# Nanobody mutations against a DUF2867 protein

The target is a DUF2867 domain-containing protein from Betaproteobacteria. Its binding site combines helices, strands and adjoining loops.

Target sequence: MLVERTVFLSCSPQKCFAEVQTPRLLLHIARPLVRFAPIEPKVLPERWEQKEYLVSVRIFGLLPMGRQWVNISGRDRSNEFGRFYVELRDNGRGTLMSKRDHLITIQASGQGCSYSDRVEVRAGLLTPLVWAFAWFFYRHRQRRWEHLVANGFAYGQP

Starting binder, a 123-residue nanobody: EVQLVESGGGLVQAGGSLRLFCAASGFSVGIYSISWLRQAPGKRREWVALIRYDGTTKYADSVKDRFTISRDNAKNTVSLQMNSLKPEDTAIYFCARGKFGGYAESEEDAEYWGQGTQVTVSS

Numbering is sequential along each chain, with no antibody scheme. In the starting binder's first binding loop, CDR1, Gly26 and Tyr32 form hydrogen bonds while Ile31 packs against the target. Tyr53 in CDR2 and Phe100 and Tyr103 in CDR3 make the other main contacts.

The structures here are modeled, so every effect on binding is a prediction rather than a measurement. Each mutant is built from and compared with the reference, the best design so far. All mutations are in the binder.

## Mutant 1

Problem: Are Gly26Asp, Phe27Val and Tyr53Phe together bad news for predicted binding?

Solution: Yes, bad news, and the start remains the reference. There, the Gly26 backbone hydrogen-bonds to target Asn79, which Phe27 grazes, while Tyr53 meets target Phe17 and Ala18 and hydrogen-bonds to Gln21. Phenylalanine lacks tyrosine's hydroxyl, but the mutant has no reliable pose and no single mutation can be blamed.

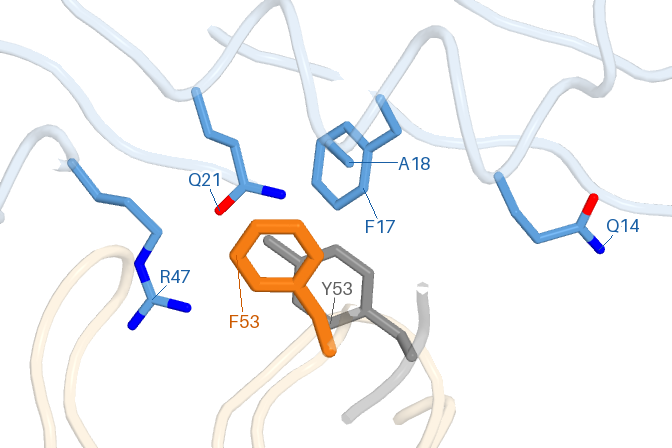
Tyr53Phe near target Phe17, Ala18 and Gln21, with the old side chain gray, the new one orange and target residues blue. Here and below, any dashes link polar atoms that lie close in one sampled model; some don't hold up in repeat predictions, and the text doesn't count them.

## Mutant 2

Problem: Should I expect Ile31Phe to leave binding intact, or change it?

Solution: Expect a change for the worse. Ile31 rests against target Asp76 and Phe84. A rigid ring may be too bulky here, although the mutant cannot be placed with confidence.

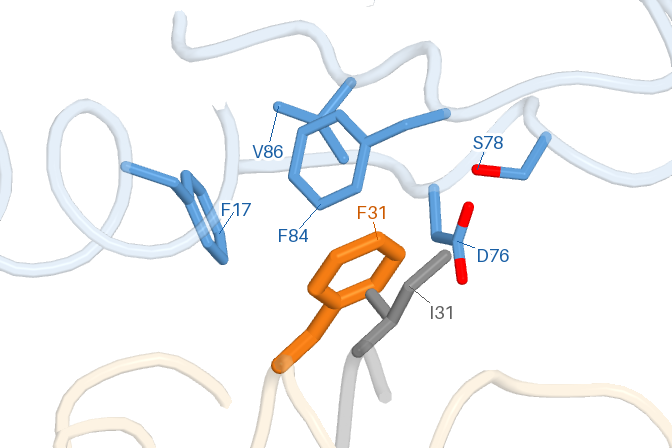
Ile31Phe beside target Asp76, Phe84 and Val86.

## Mutant 3

Problem: Which bin fits the prediction for Tyr32Gln: stronger binder, weaker binder or no change?

Solution: Weaker binder. Tyr32 both lies against target Asp76 and hydrogen-bonds to it. Glutamine can donate hydrogen bonds but probably lacks the ring's reach and packing surface; its own pose is uncertain.

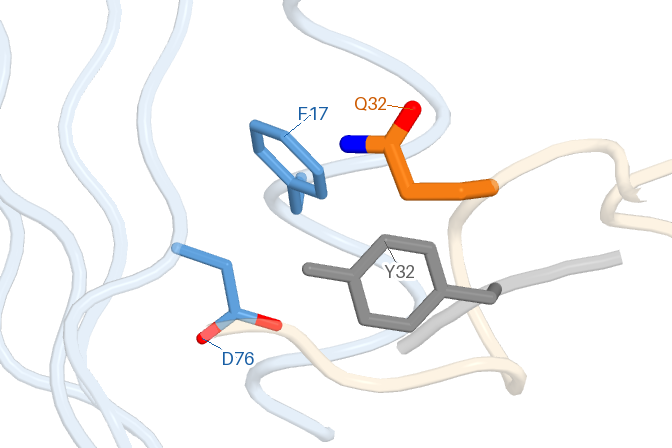
Tyr32Gln with target Phe17 and Asp76.

## Mutant 4

Problem: Does Ile31Lys improve predicted binding?

Solution: No, it is a regression, without a dependable pose. Lysine might seem a partner for target Asp76, but Ile31 also covers target Phe84, and burying a charge beside that ring is likely costly.

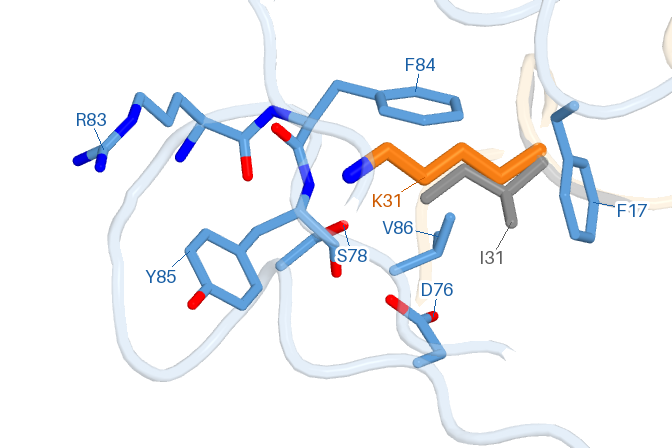
Ile31Lys, overlaid on the reference pose, near target Asp76 and Phe84.

## Mutant 5

Problem: May I ask whether Asp54His is bad news for modeled binding?

Solution: Neither good nor bad, so it is not kept. Asp54 in CDR2 only brushes target Ala18, whereas histidine leans on target Arg47. Binder Ser28 gains contacts with target Gln14 and Phe84, but Phe100 loses target Val86 and Tyr103 loses target Arg47. These changes may cancel.

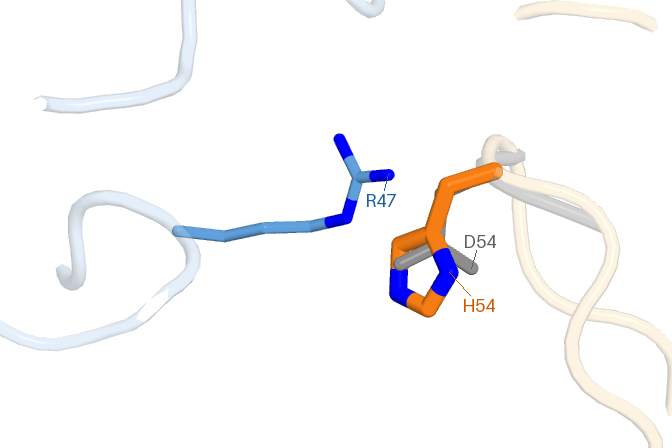
Asp54His beside target Arg47, with the old binder overlaid on the new pose.

## Mutant 6

Problem: Should I expect Tyr32Lys to preserve binding or alter it?

Solution: Expect it to worsen. Lysine could in principle pair with target Asp76, yet no trustworthy pose emerges. As with glutamine, a flexible polar chain seems a poor substitute for tyrosine's ring and hydroxyl.

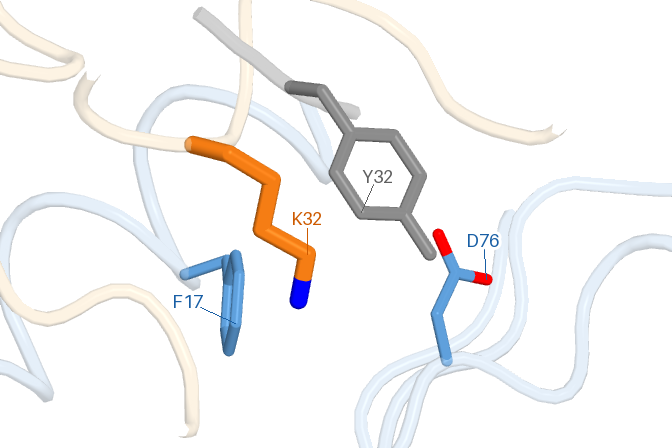
Tyr32Lys with target Phe17 and Asp76.

## Mutant 7

Problem: Does Ile31Val with Tyr103Glu and Glu105Tyr sort as stronger, weaker or unchanged?

Solution: About unchanged in the prediction, so the reference stays. Val31 keeps target Asp76 and Phe84 and adds Phe17 and Val86. Glu103 gives up tyrosine's contact with target Arg47, and position 105 makes no lasting contact either way. A gain in CDR1 may offset a loss in CDR3.

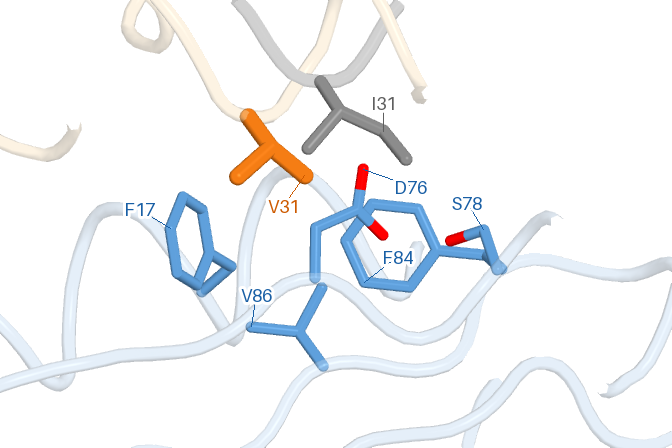
Ile31Val among target Phe17, Asp76, Phe84 and Val86.

## Mutant 8

Problem: Does Gly101Leu represent an improvement in computed binding?

Solution: Yes, and it becomes the reference. Gly101 in CDR3 hardly reaches target Phe17 and Gln21, while leucine nestles against target Phe17, Gln50, Ser73 and Leu88. Filling this partly hydrophobic space probably explains the gain, even though binder Tyr103 loses target Arg47.

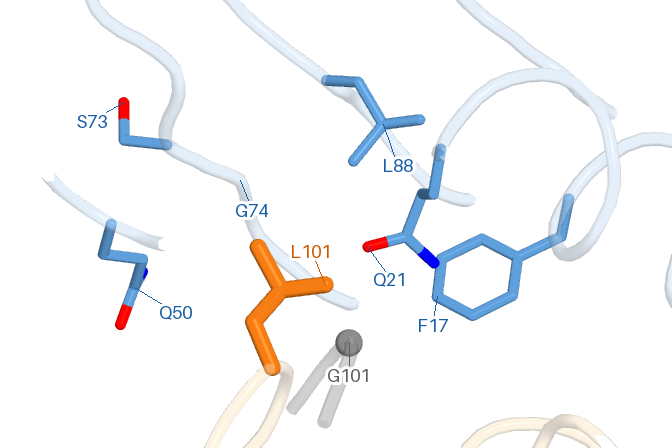
Gly101Leu with target Phe17, Gln50, Ser73 and Leu88.

## Mutant 9

Problem: Are Gly26His, Phe27Tyr and Phe100Tyr bad news for predicted binding?

Solution: Yes, very bad news, and no credible pose remains. In the reference, Gly26 bonds to target Asn79, Phe27 skims target Asp76, and Phe100 sits among target Phe17, Gly74, Arg75, Asp76 and Val86. An added hydroxyl may not fit that pocket, though the CDR1 mutations could also be responsible.

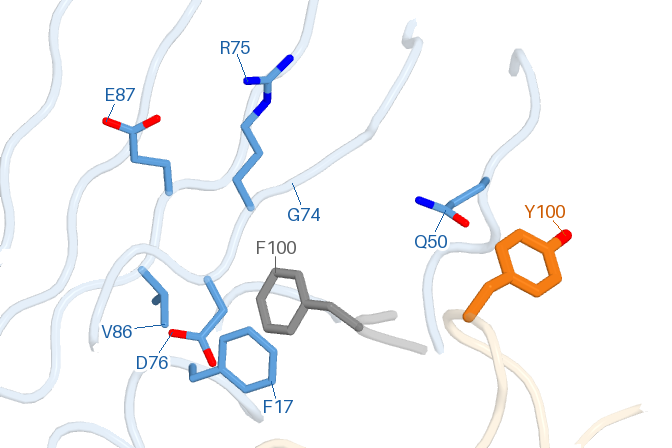
Phe100Tyr, overlaid on the reference pose, near target Phe17, Gly74, Arg75 and Val86.

## Mutant 10

Problem: Should I expect Phe27Arg, Ile31Gln and Tyr53Trp to leave binding intact?

Solution: No, expect it to be far worse. Phe27 is peripheral, but Ile31 touches target Gln14, Phe17 and Phe84, and Tyr53 lies along target Phe17, Ala18 and Gln21. Added polarity at 31 or bulk at 53 could disrupt this packing; the pose is too uncertain to say.

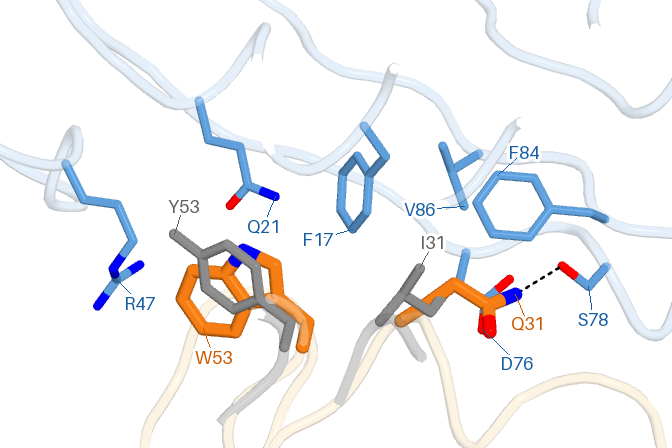
Ile31Gln and Tyr53Trp with target Phe17, Gln21 and Phe84.

## Mutant 11

Problem: Where does Phe100Pro belong: stronger binder, weaker binder or no change?

Solution: Weaker, as modeled. Proline retains target Phe17, Gly74, Arg75 and Asp76 but misses Val86. The pose shifts, separating Ile31 from target Gln14 and Phe84, although binder Arg52 gains a salt bridge to target Glu49. Proline's small ring probably anchors CDR3 less well.

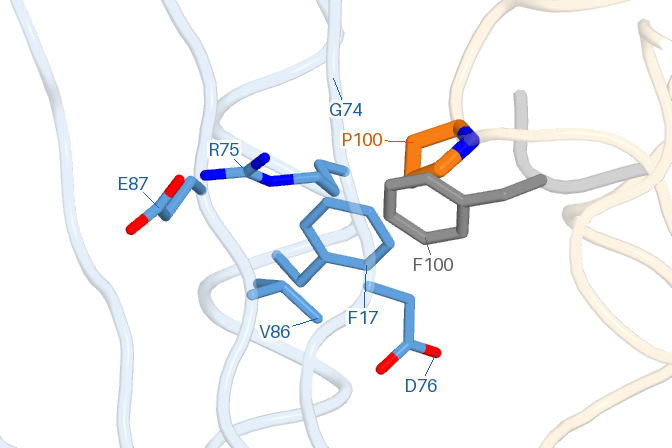
Phe100Pro among target Phe17, Gly74, Arg75, Asp76 and Val86.

## Mutant 12

Problem: Is Ile31Ala an improvement in predicted binding?

Solution: Yes, and it joins Leu101 in the new reference. Alanine keeps only target Phe84, giving up Gln14 and Phe17. Elsewhere, Tyr53 gains a hydrogen bond to target Gln21, Asn73 meets target Gln14, and Tyr103 replaces Asp54 against target Arg47. A smaller side chain may let the other loops settle.

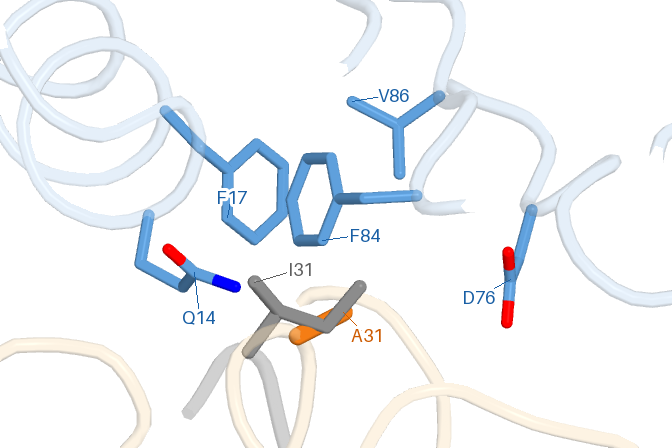
Ile31Ala near target Gln14, Phe17 and Phe84.

## Mutant 13

Problem: May I ask if Tyr103Asp is bad news for computed binding?

Solution: Yes, by a wide margin. Tyr103 lies against target Arg47, whereas aspartate finds no stable partner despite its complementary charge. Binder Arg52 now sits close to that arginine, so lost packing and repulsion between positive charges may both contribute.

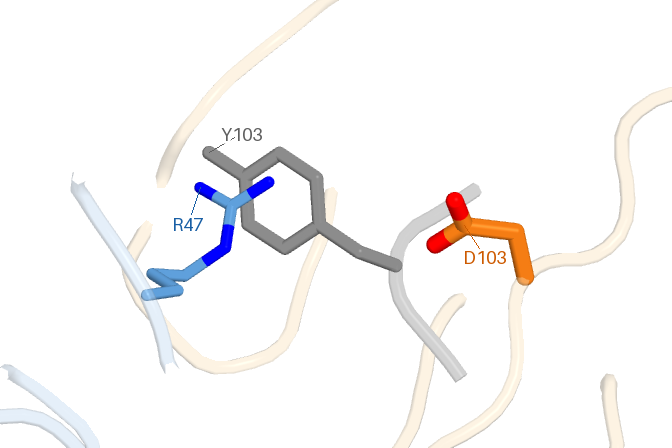
Tyr103Asp beside target Arg47.

## Mutant 14

Problem: Should I expect Ala31Val, Asp54Tyr and Leu101Asn to change binding?

Solution: Yes, expect a steep decline. Val31 broadens its contacts and Tyr54 reaches target Arg47, but Asn101 trades packing against target Phe17, Ser73 and Leu88 for a hydrogen bond to Gln21. Binder Tyr32 also loses its bond to target Asp76. Lost hydrophobic cover is a plausible cause, though it is not isolated.

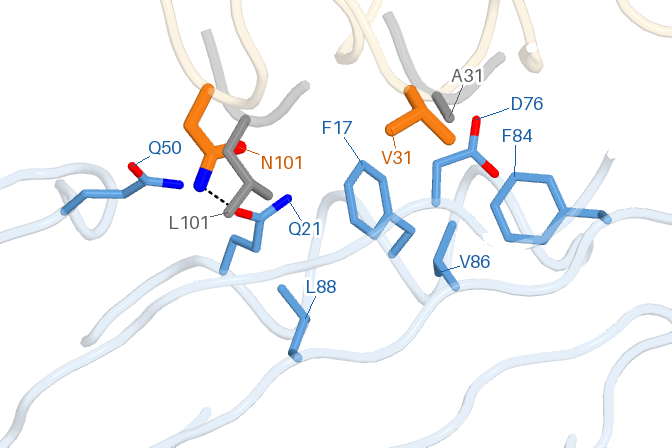
Leu101Asn and Ala31Val with target Phe17, Gln21, Phe84 and Leu88.

## Mutant 15

Problem: Do Gly26Lys, Phe27Asn and Gly30Thr together sort as stronger, weaker or unchanged?

Solution: Much weaker, by prediction. The original residues barely reach the target. Asn27 adds hydrogen bonds to target Asp76 and Ser78, while Lys26 and Thr30 offer little contact. Binder Ser28 and Ala31 both leave target Phe84, suggesting that replacing flexible glycines may reshape CDR1.

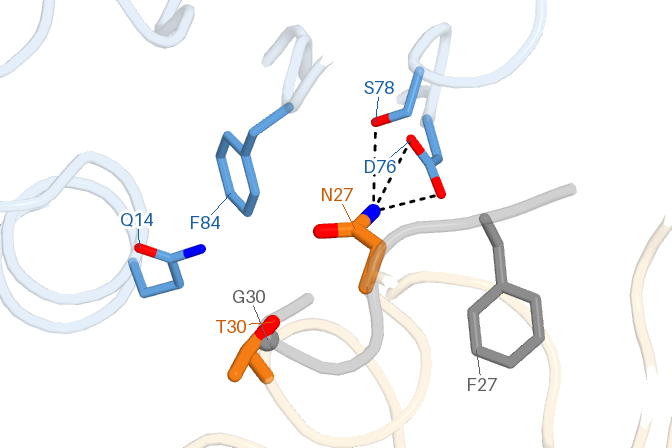
Gly30Thr and Phe27Asn near target Gln14, Asp76, Ser78 and Phe84.

## Mutant 16

Problem: Do Lys99Arg, Leu101Gly and Tyr103Gly improve modeled binding?

Solution: No, they are a large regression, with no convincing pose. Lys99 has no steady contact to lose, but the glycines remove the side chains covering target Phe17, Ser73, Leu88 and Arg47. CDR3 probably loses both packing and rigidity.

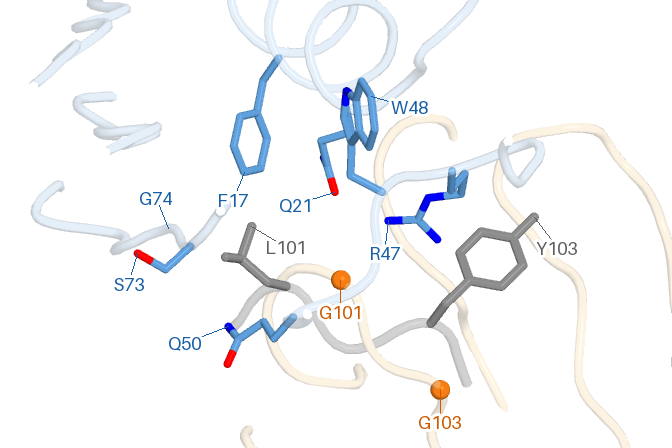
Leu101Gly and Tyr103Gly with target Phe17, Arg47 and Ser73.

## Mutant 17

Problem: Are Ser28Phe, Ala31Val and Gly102Ser bad news for predicted binding?

Solution: No, good news, and all three enter the reference. Ser28 touches target Phe84, whereas Phe28 spreads over target Ser78, Gly82 and Arg83. Val31 keeps target Phe84 and adds Asp76; position 102 still has no lasting contact. Gly26 and Tyr53 gain hydrogen bonds to target Asn79 and Arg47, respectively. The wider CDR1 footprint may help, but credit belongs to the set.

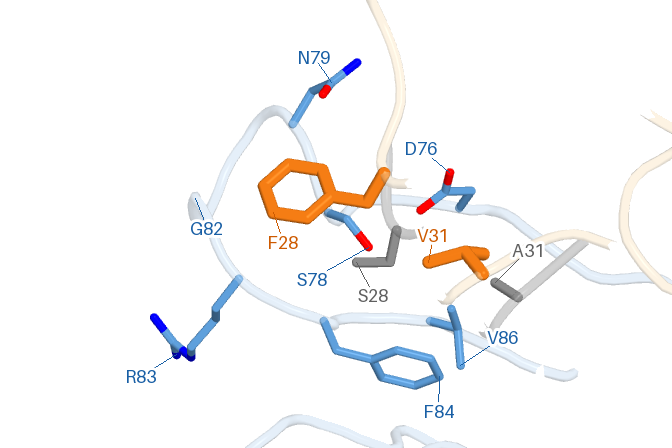
Ser28Phe and Ala31Val with target Asp76, Ser78, Gly82, Arg83 and Phe84.

## Mutant 18

Problem: Should I expect Val31Ile, Leu101Gly and Tyr103Ala to leave binding intact, or change it?

Solution: Expect a large change for the worse, so the reference stands. Ile31 adds target Phe17 and Val86, but Gly101 and Ala103 lose their hold on the target, and binder Arg52 approaches the like-charged target Arg47. Extra CDR1 contact apparently cannot replace CDR3 packing.

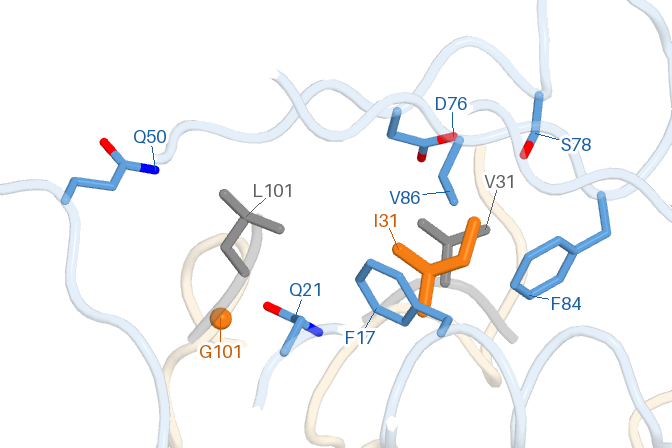
Val31Ile and Leu101Gly near target Phe17, Gln50, Phe84 and Val86.

## What the predictions favor

Mutant 17 is the best design, with a confidently modeled interface and far better predicted binding than the start. It differs from the start by Ser28Phe, Ile31Val, Gly101Leu and Gly102Ser.

Final sequence: EVQLVESGGGLVQAGGSLRLFCAASGFFVGVYSISWLRQAPGKRREWVALIRYDGTTKYADSVKDRFTISRDNAKNTVSLQMNSLKPEDTAIYFCARGKFLSYAESEEDAEYWGQGTQVTVSS

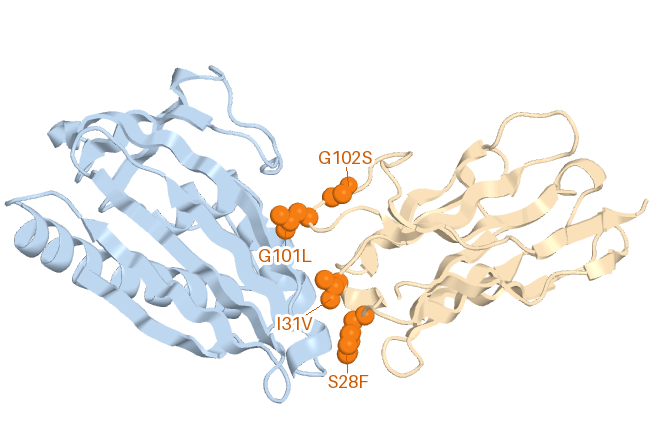
The final complex, with the target pale blue, the binder pale orange and side chains that differ from the start as orange spheres.

The predictions favor hydrophobic cover around target Phe17, supplied by binder Tyr53, Phe100 and Leu101. They also favor tyrosines against the target's charged residues: binder Tyr32 at Asp76, and binder Tyr103 at Arg47. Position 31 does best with a small nonpolar side chain, alanine or valine, beside target Phe84. Glycine at 26 and an aromatic ring at 28 suit the edge of the site, although these, like Tyr53, are tested only in combinations.

The models argue against bulk or positive charge at 31, proline at 100, and stripping the packing side chains from 101 and 103. Above all, they discourage trading a well-seated ring for a charge that merely looks complementary.